Researcher: The target is sorting nexin-3, with this sequence: MEASPKKPEALQRPDIKQQSFAEIYGVPENFLEIEVRSPQTHGIARKMYTDYEIVCRTNIPVFKLKSSVVRRRYSDFECFREILERESTRVSIPSLPGKVFTNRFSDEVIEARREGLEKFLQTVAGHPLLQTGSKVLCAFIQDPQWDKNQWI

The starting minibinder is: DIKEEIKAIIEEYVKSPKAREYFEKLLEEHEPESFELDPDGWLTIWFESGKIYIFDLEKLKEQ

In silico complex, binder last:
């Protein structure tokens, strides 16, 4: 008597009524674009740190903003990864680029971190189980008022 | 080999010639780095450019 449920009707991937090229082919596009760019080093001496710009463009409704720009430093990514790993029991969360304690303001370290952090975000943000299962994901990527103490 | 795996998935789910042409063009214009197909038929493709596309293959199957 019970018809097999094929898919939850309440959970649909994004509405893309504002169609472009994909409408001609009958294929709705759902996209996510994430960049980590524009390193900036702040402060002096012991208070020096580098942050990076996270740029997100998407039509996926899980992400609250179609376009966003925030800045995050390496320790913010560390906190984010820890929270994400605790929220996700079924997805293996990739490693961050390694910690560096010496020469951490060299161009080489800054660029290596930029690239590694970018890959990290692209992997986790694109993962469907994290999109639906993680509350911290969208906040970290888009919320300019991010405060890691609110997530611990 | 990633392109060929994606093409095989598309061939299984997508019957519309126009929709198949879309994916052929997408894969010609962009180099895929990885992909994942979940049990509900949602295909995610991570491209080397950093762009991520997500498709409801079960919905496309109905075309």
């Amino acid at each position: 008597m019970e018809a097999s449920p094929k898919k939850p009707e309440a959970l649909q991937r994004p509405d893309i009524k504002q169609q472009s090229f994909a409408e001609i082919y009958g294929v709705p596009e759902n996209f996510l674009e994430i960049e980590v760019r524009s390193p900036q080093t702040h402060g002096i001496a012991r208070k020096m740190y580098t942050d990076y710009e996270i740029v997100c463009r998407t039509n996926i409704p899980v992400f609250k903003l179609k376009s966003s720009v925030v800045r995050r430093r390496y320790s913010d990514f560390e906190c984010f990864r820890e929270i994400l790993e605790r929220e996700s029991t079924r997805v293996s969360i990739p490693s961050l680029p390694g910690k560096v304690f010496t020469n951490r303001f060299s161009d080489e370290v800054i660029e290596a971190r930029r690239e590694g952090l970018e890959k990290f975000l692209q992997t986790v943000a694109g993962h469907p189980l994290l999109q639906t299962g993680s509350k911290v994901l969208c906040a970290f990527i888009q919320d300019p008022q991010w405060d890691k103490n609110q997530w611990i | 080999d990633i392109k060929e795996e994606i093409k095989a998935i598309i061939e299984e789910y997508v019957k519309s010639p126009k929709a198949r042409e879309y994916f052929e063009k997408l894969l010609e214009e962009h180099e895929p780095e990885s992909f994942e197909l979940d049990p509900d038929g949602w295909l995610t493709i991570w491209f080397e450019s950093g762009k991520i596309y997500i498709f409801d293959l079960e919905k496309l199957k109905e075309q």

Modeller: Every structure and binding effect here is a computed prediction rather than a measurement.

Researcher: Do Y22H and K25I reduce binding to the target?

Modeller: Yes, predicted binding falls sharply. Both sit in the binder's second helix, where Tyr22 rests against the target's Phe21, Tyr25, Val27 and Glu29, hydrogen-bonding to Glu29, and Lys25 leans on target Tyr25. The variant has no reliable placement. Histidine may be too short to replace tyrosine, but the paired replacements can't be separated.

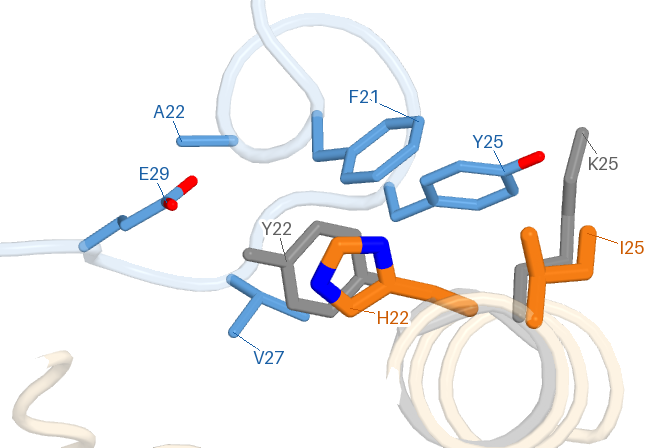
Y22H and K25I near target Phe21, Tyr25 and Glu29, with old side chains gray, new ones orange and target residues blue. Here and below, any dashes link polar atoms that lie close in one sampled model; the text counts only contacts that most of the models share.

Researcher: True or false: K25V with Y53N strengthens binding.

Modeller: False; predicted binding gets weaker. Binder Tyr53, in the third strand, lies against target Glu29. Asparagine offers less reach there, and valine shortens the side chain facing target Tyr25. Either could matter, but the new contacts are uncertain.

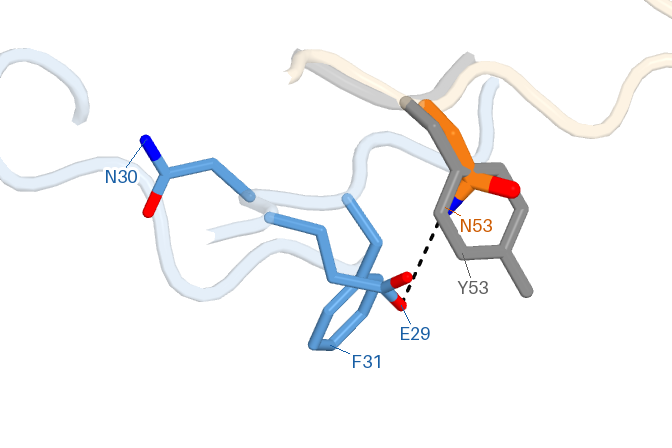
Y53N with target Glu29, Asn30 and Phe31.

Researcher: Indicate whether K18F with Y53D raises, lowers or preserves binding.

Modeller: Lowers it greatly in the prediction, leaving no dependable pose. Binder Lys18, in the second helix, only grazes target Ile24 and Tyr25. Aspartate at 53 would put a negative charge beside target Glu29, so repulsion is plausible, though the bulky phenylalanine may contribute.

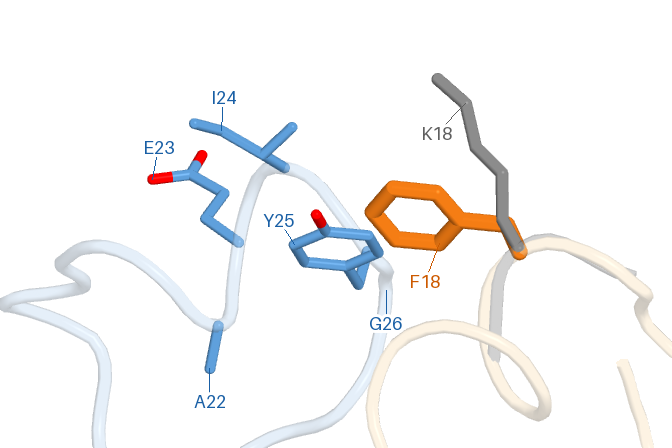
K18F near target Ile24 and Tyr25, with the variant laid onto the earlier design's pose.

Researcher: What is your best estimate for K18I with E21W: stronger, weaker or preserved binding?

Modeller: Weaker, by this estimate. Binder Glu21, also in the second helix, contacts target Tyr25 in the baseline. Both replacements trade charged side chains for hydrophobic ones near that ring, but the variant's placement is too uncertain to explain the loss.

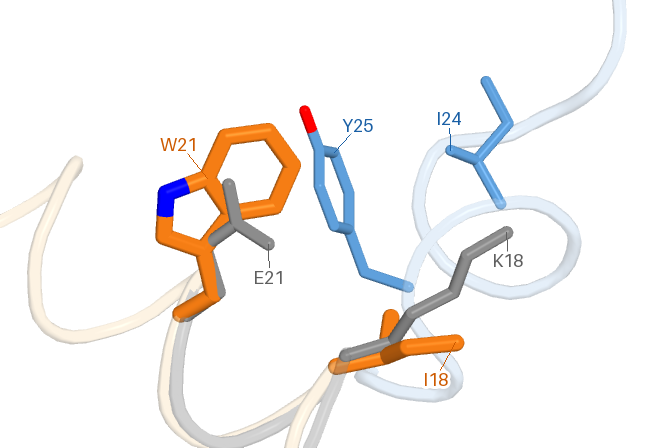
K18I and E21W beside target Ile24 and Tyr25.

Researcher: Rate Y53K with F55Y as a modification to binding.

Modeller: Highly beneficial, most likely, and the pair becomes the baseline. The binder's Lys53 keeps contact with target Glu29 and adds a salt bridge to it. Further along the strand, Tyr55 preserves the phenylalanine's packing on target Val27 while also touching and hydrogen-bonding to Glu29. A positive charge and a hydroxyl both suit a carboxylate, so either may help.

Nearby, binder Tyr22 gives up packing on Glu29 but reaches target Ala22, and binder Ile54 trades a hydrogen bond to target Asn30 for packing, with their backbones still paired.

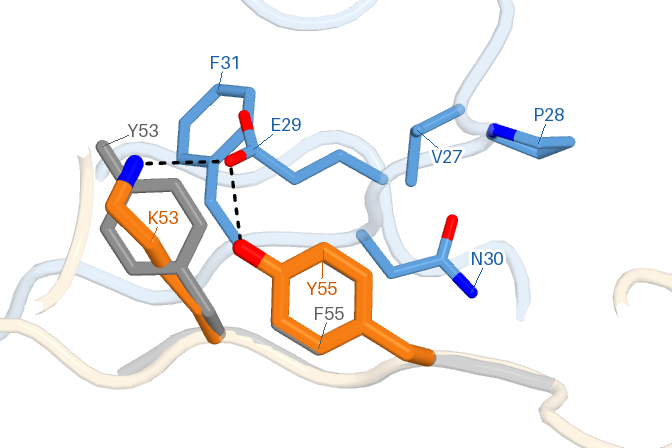
F55Y and Y53K with target Val27, Glu29 and Phe31.

Researcher: Would you expect K51N with Y55N to help the binder engage?

Modeller: No, it should hinder engagement severely. Binder Lys51, in the third strand, merely brushes target Leu32 and Glu33, whereas Tyr55 covers Val27 and bonds to Glu29. No trustworthy complex emerges. I suspect the lost ring, since asparagine can hydrogen-bond but offers little hydrophobic surface.

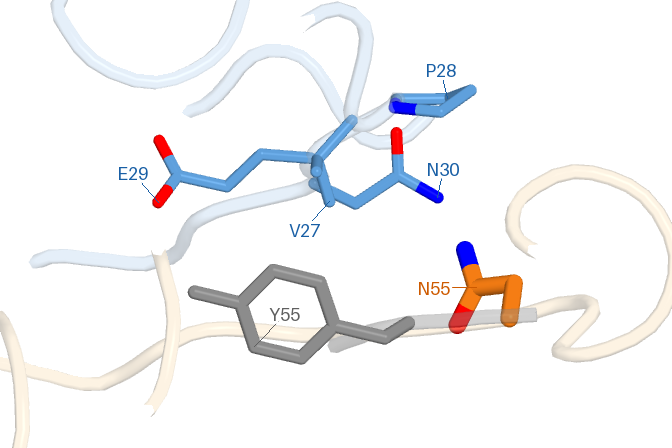
Y55N near target Val27 and Glu29, with the variant superimposed on the earlier design's pose.

Researcher: Do E33D and Y55F reduce binding?

Modeller: Yes, they are predicted to reduce it. Binder Glu33, in the first strand, forms a salt bridge with target Lys119, while the shorter aspartate holds no lasting contact. Binder Phe55 still touches target Val27 and Glu29 but lacks the hydroxyl that bonds to Glu29. Binder Lys18 also loses a hydrogen bond to the backbone of target Ile24. Any of these polar losses could count.

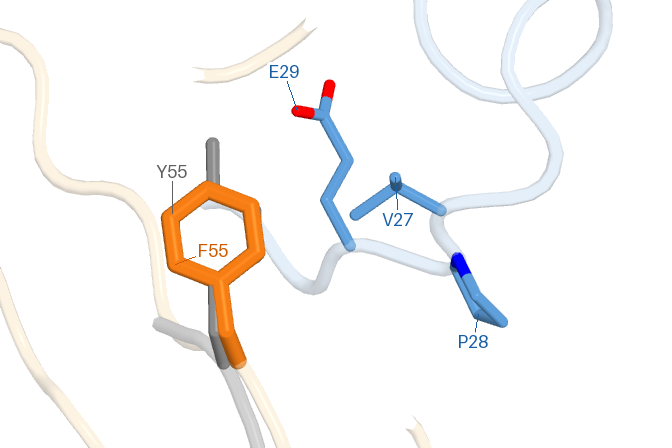
Y55F beside target Val27, Pro28 and Glu29.

Researcher: True or false: E36Y with G50L strengthens binding.

Modeller: False; computed binding gets much weaker, with no convincing pose. In the baseline, the binder's first-strand Glu36 just reaches target His127, and Gly50, in the third strand, skims target Leu32 and Gln122. Glycine fits tight spaces and allows unusual backbone angles, so leucine might crowd the site or strain the fold. This pair alone can't establish that.

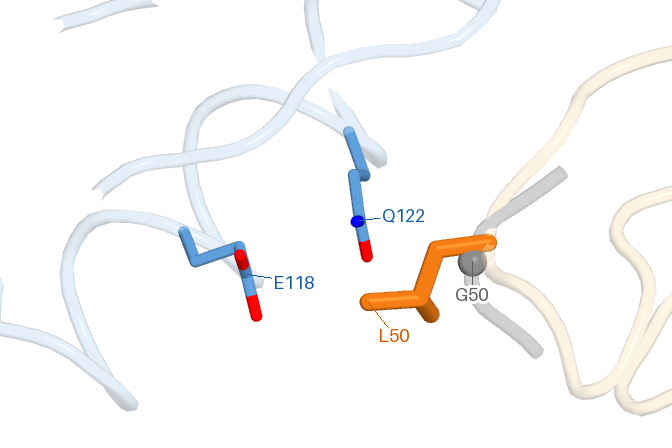
G50L near target Glu118 and Gln122, with the variant laid onto the earlier design's pose.

Researcher: Indicate whether Y22I with K53F raises, lowers or preserves binding.

Modeller: Lowers it steeply, by the prediction. Binder Tyr22 nestles among target Phe21, Ala22, Tyr25 and Val27, and both it and Lys53 make polar contacts with Glu29. Neither isoleucine nor phenylalanine can supply those bonds, which may be why the variant finds no clear placement.

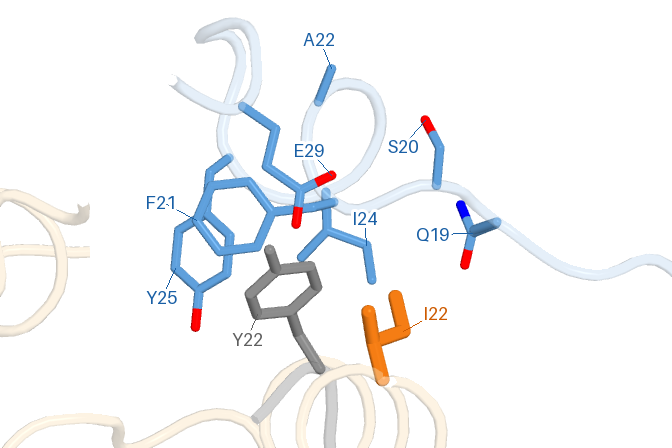
Y22I among target Phe21, Ala22, Tyr25 and Glu29.

Researcher: Could you estimate whether K51L with I54V strengthens, weakens or preserves binding?

Modeller: Weakens it greatly, by this estimate. Binder Leu51 settles against target Glu33, though without a charge to complement it. In the third strand, Val54 keeps the backbone pairing with target Asn30 and the contact with Ile60, but loses isoleucine's packing on Asn30. These modest changes don't fully explain so large a drop.

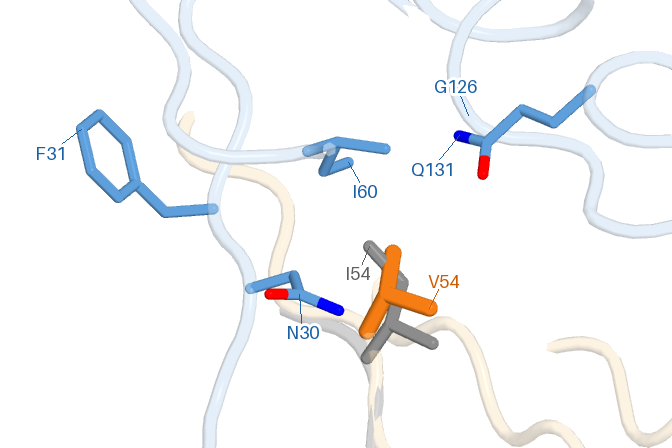
I54V with target Asn30, Phe31 and Ile60.

Researcher: Rate E36Y with K59R.

Modeller: Strongly beneficial, most likely, so both enter the baseline. Where glutamate hardly reached target His127, binder Tyr36 spreads over His127, Pro128 and Leu129, a largely nonpolar patch that suits a broad ring. In the third helix, Arg59 meets target Pro28, whereas lysine had no stable partner. Binder Ile54 also picks up target Phe31. The credit can't be divided, but the result casts more suspicion on G50L in the earlier pairing.

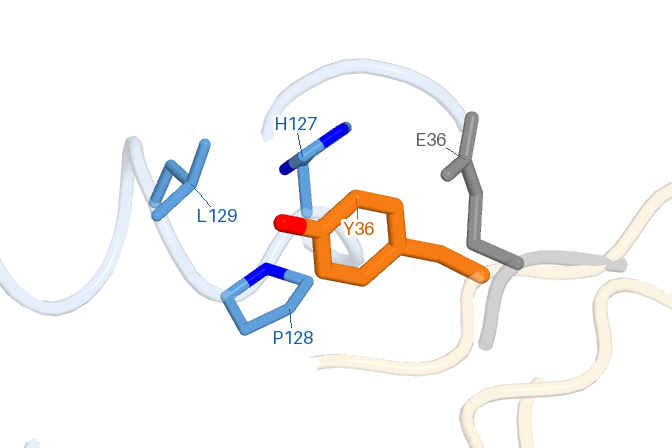
E36Y against target His127, Pro128 and Leu129.

Researcher: Would you expect L26I with I54Y to help engagement?

Modeller: No, it should hinder it badly. Binder Leu26, in the second helix, scarcely meets target Phe21, but Ile54 fits among target Asn30, Phe31 and Ile60 while pairing with the Asn30 backbone. Tyrosine may be too bulky there, although without a reliable pose that remains an inference.

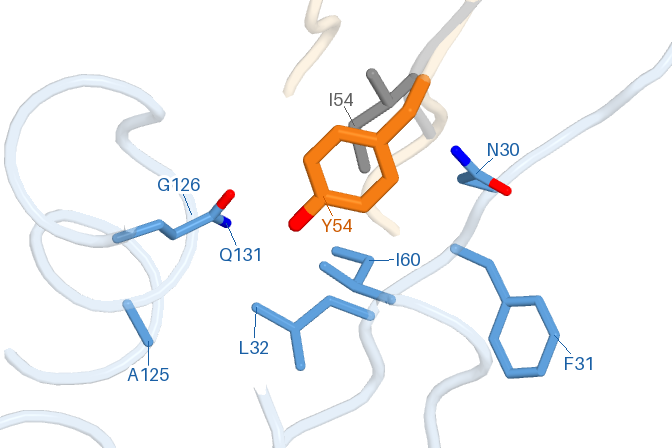
I54Y near target Asn30, Phe31 and Ile60, with the variant superimposed on the earlier design's pose.

Researcher: Do L26I and L60M reduce binding?

Modeller: No, predicted binding holds at about the same level, and the baseline stays. Binder Ile26 makes fuller contact with target Phe21, and Met60, in the third helix, takes over leucine's packing on target Val27. Both retain hydrophobic character. Since L26I is tolerated here, I54Y looks the likelier cause of the previous loss.

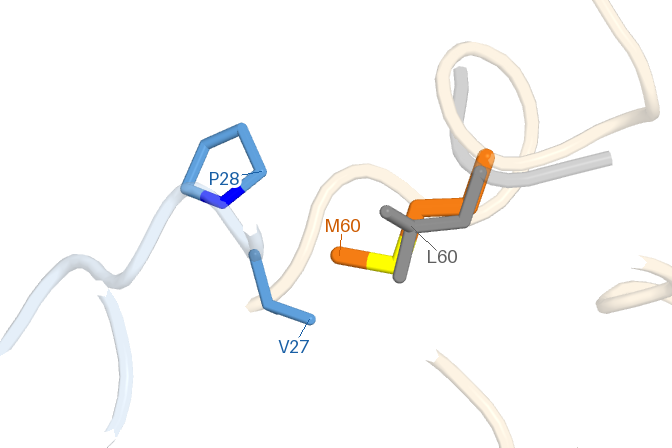
L60M beside target Val27 and Pro28.

Researcher: True or false: K53F with L60F strengthens binding.

Modeller: False; modelled binding gets weaker. Binder Phe53 lies on target Glu29 and Phe31 but forfeits the salt bridge, while Phe60 still meets target Val27. Binder Ile54 gains a hydrogen bond to target Asn30. However, binder Tyr55 loses its bond to Glu29, and binder Tyr22 and Phe23 part from target Ala22 and Val27, respectively. The added rings apparently don't compensate for these losses.

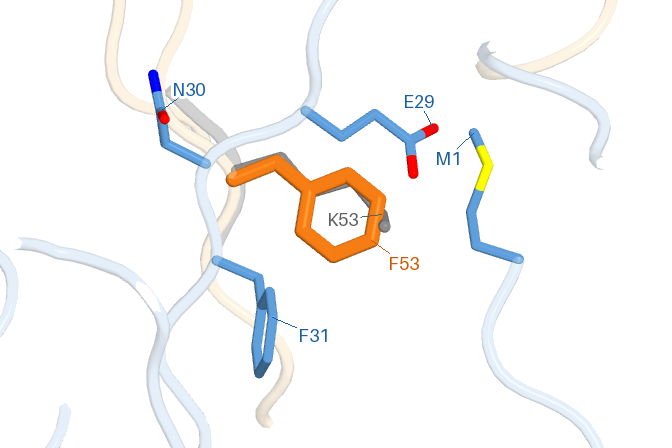
K53F with target Glu29, Asn30 and Phe31.

Researcher: Indicate whether K25I with I54Q raises, lowers or preserves binding.

Modeller: Raises it in the prediction, and both are carried into the baseline. Binder Ile25 touches target Phe21 and Tyr25, as lysine did, now with a wholly nonpolar side chain. Binder Gln54 keeps the backbone pairing and packing with target Asn30, gives up Phe31 and Ile60, and hydrogen-bonds to Gln131. Its slender, polar-tipped side chain seems well suited to that reach, though either replacement could drive the gain.

Binder Thr44 also meets target Pro128, and Lys51 exchanges a salt bridge with target Glu33 for simple packing. With K25I acceptable here, Y22H becomes the main suspect in the first round.

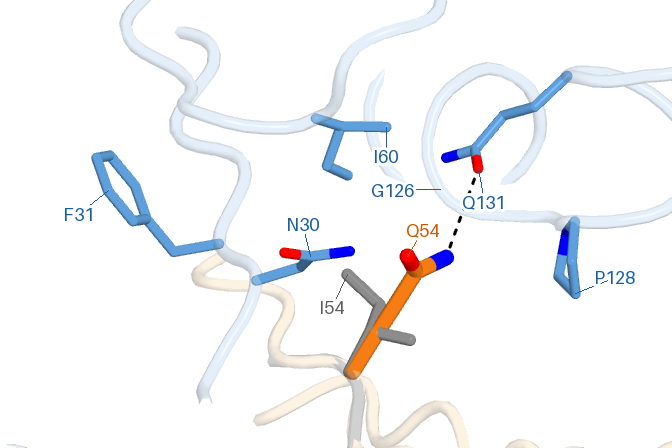
I54Q among target Asn30, Ile60 and Gln131.

Researcher: What is your best estimate for T44V with Q54N?

Modeller: They weaken binding, by this estimate. In the binder's second strand, Val44 touches target Pro128 just as threonine does. Binder Asn54 stays paired with the target backbone, but bonds to Asn30 instead of Gln131 and loses its packing on Asn30. It may simply be too short. Binder Trp46 gains contact with target Thr123 and Lys51 recovers its salt bridge, evidently without offsetting the loss.

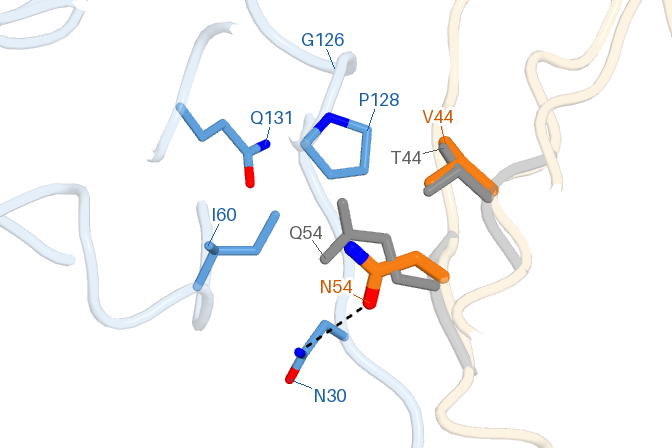
Q54N and T44V with target Asn30, Pro128 and Gln131.

Researcher: Rate Y22W with Y55N.

Modeller: Very harmful, most likely. The binder's Tyr22 and Tyr55 each cover target Val27 and hydrogen-bond to Glu29. Tryptophan is larger and lacks the hydroxyl, while asparagine removes the ring, and the variant has no credible placement. Y55N already appears in another steep loss, so tryptophan's own effect is unclear.

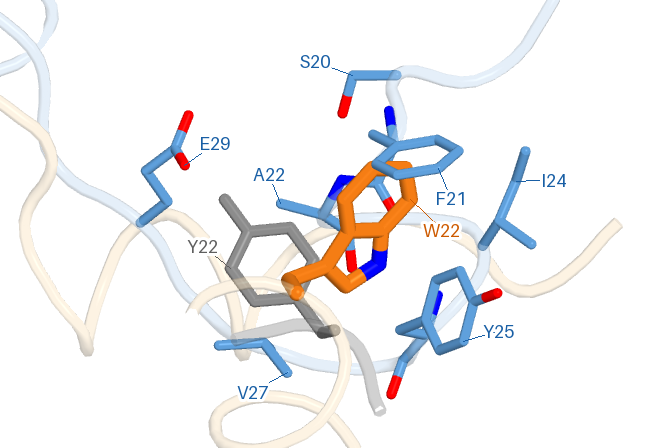
Y22W near target Phe21, Tyr25 and Glu29, with the variant laid onto the earlier design's pose.

Researcher: Which design comes out best overall?

Modeller: The one carrying K25I, E36Y, Y53K, I54Q, F55Y and K59R. Its modelled interface is confident, and it is predicted to bind far better than the start.

Its sequence is: DIKEEIKAIIEEYVKSPKAREYFEILLEEHEPESFYLDPDGWLTIWFESGKIKQYDLERLKEQ

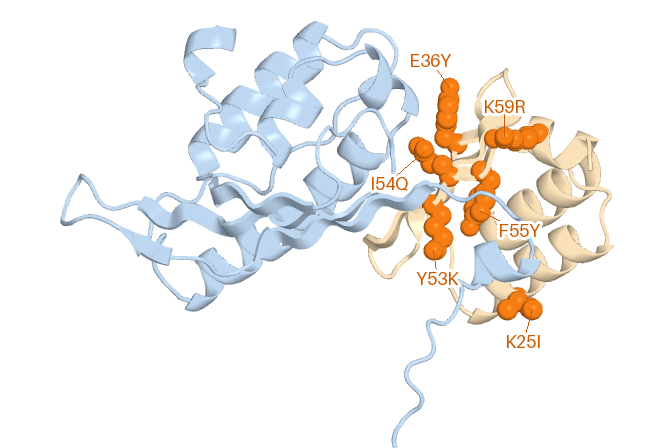
The whole final complex, with the target pale blue, the binder pale orange and side chains that differ from the start as orange spheres.

Researcher: What does this target want from a binder?

Modeller: The predictions favor surrounding target Glu29 with complementary groups: tyrosines at binder positions 22 and 55, whose rings also cover Val27, and lysine at 53. They favor a binder strand that pairs through Ile52 and Gln54 with the backbone of target Leu32 and Asn30, with glutamine long enough to reach Gln131.

On one side, binder Tyr36, Thr44 and Trp46 cover the target from Gly126 to Leu129, and binder Glu33 reaches Lys119. On the other, binder Lys18, Glu21 and Ile25 gather around target Tyr25, while Phe23 and a leucine or methionine at 60 meet Val27. Arg59 arrives with a large gain, but its contact with target Pro28 doesn't persist in the final model.

Because the replacements come in pairs, the cautions are inferences. On the binder, the predictions argue against replacing Tyr22 or Tyr55, putting an acidic or uncharged residue at 53, shortening Glu33, enlarging Gly50, or giving position 54 a short side chain or a bulky ring.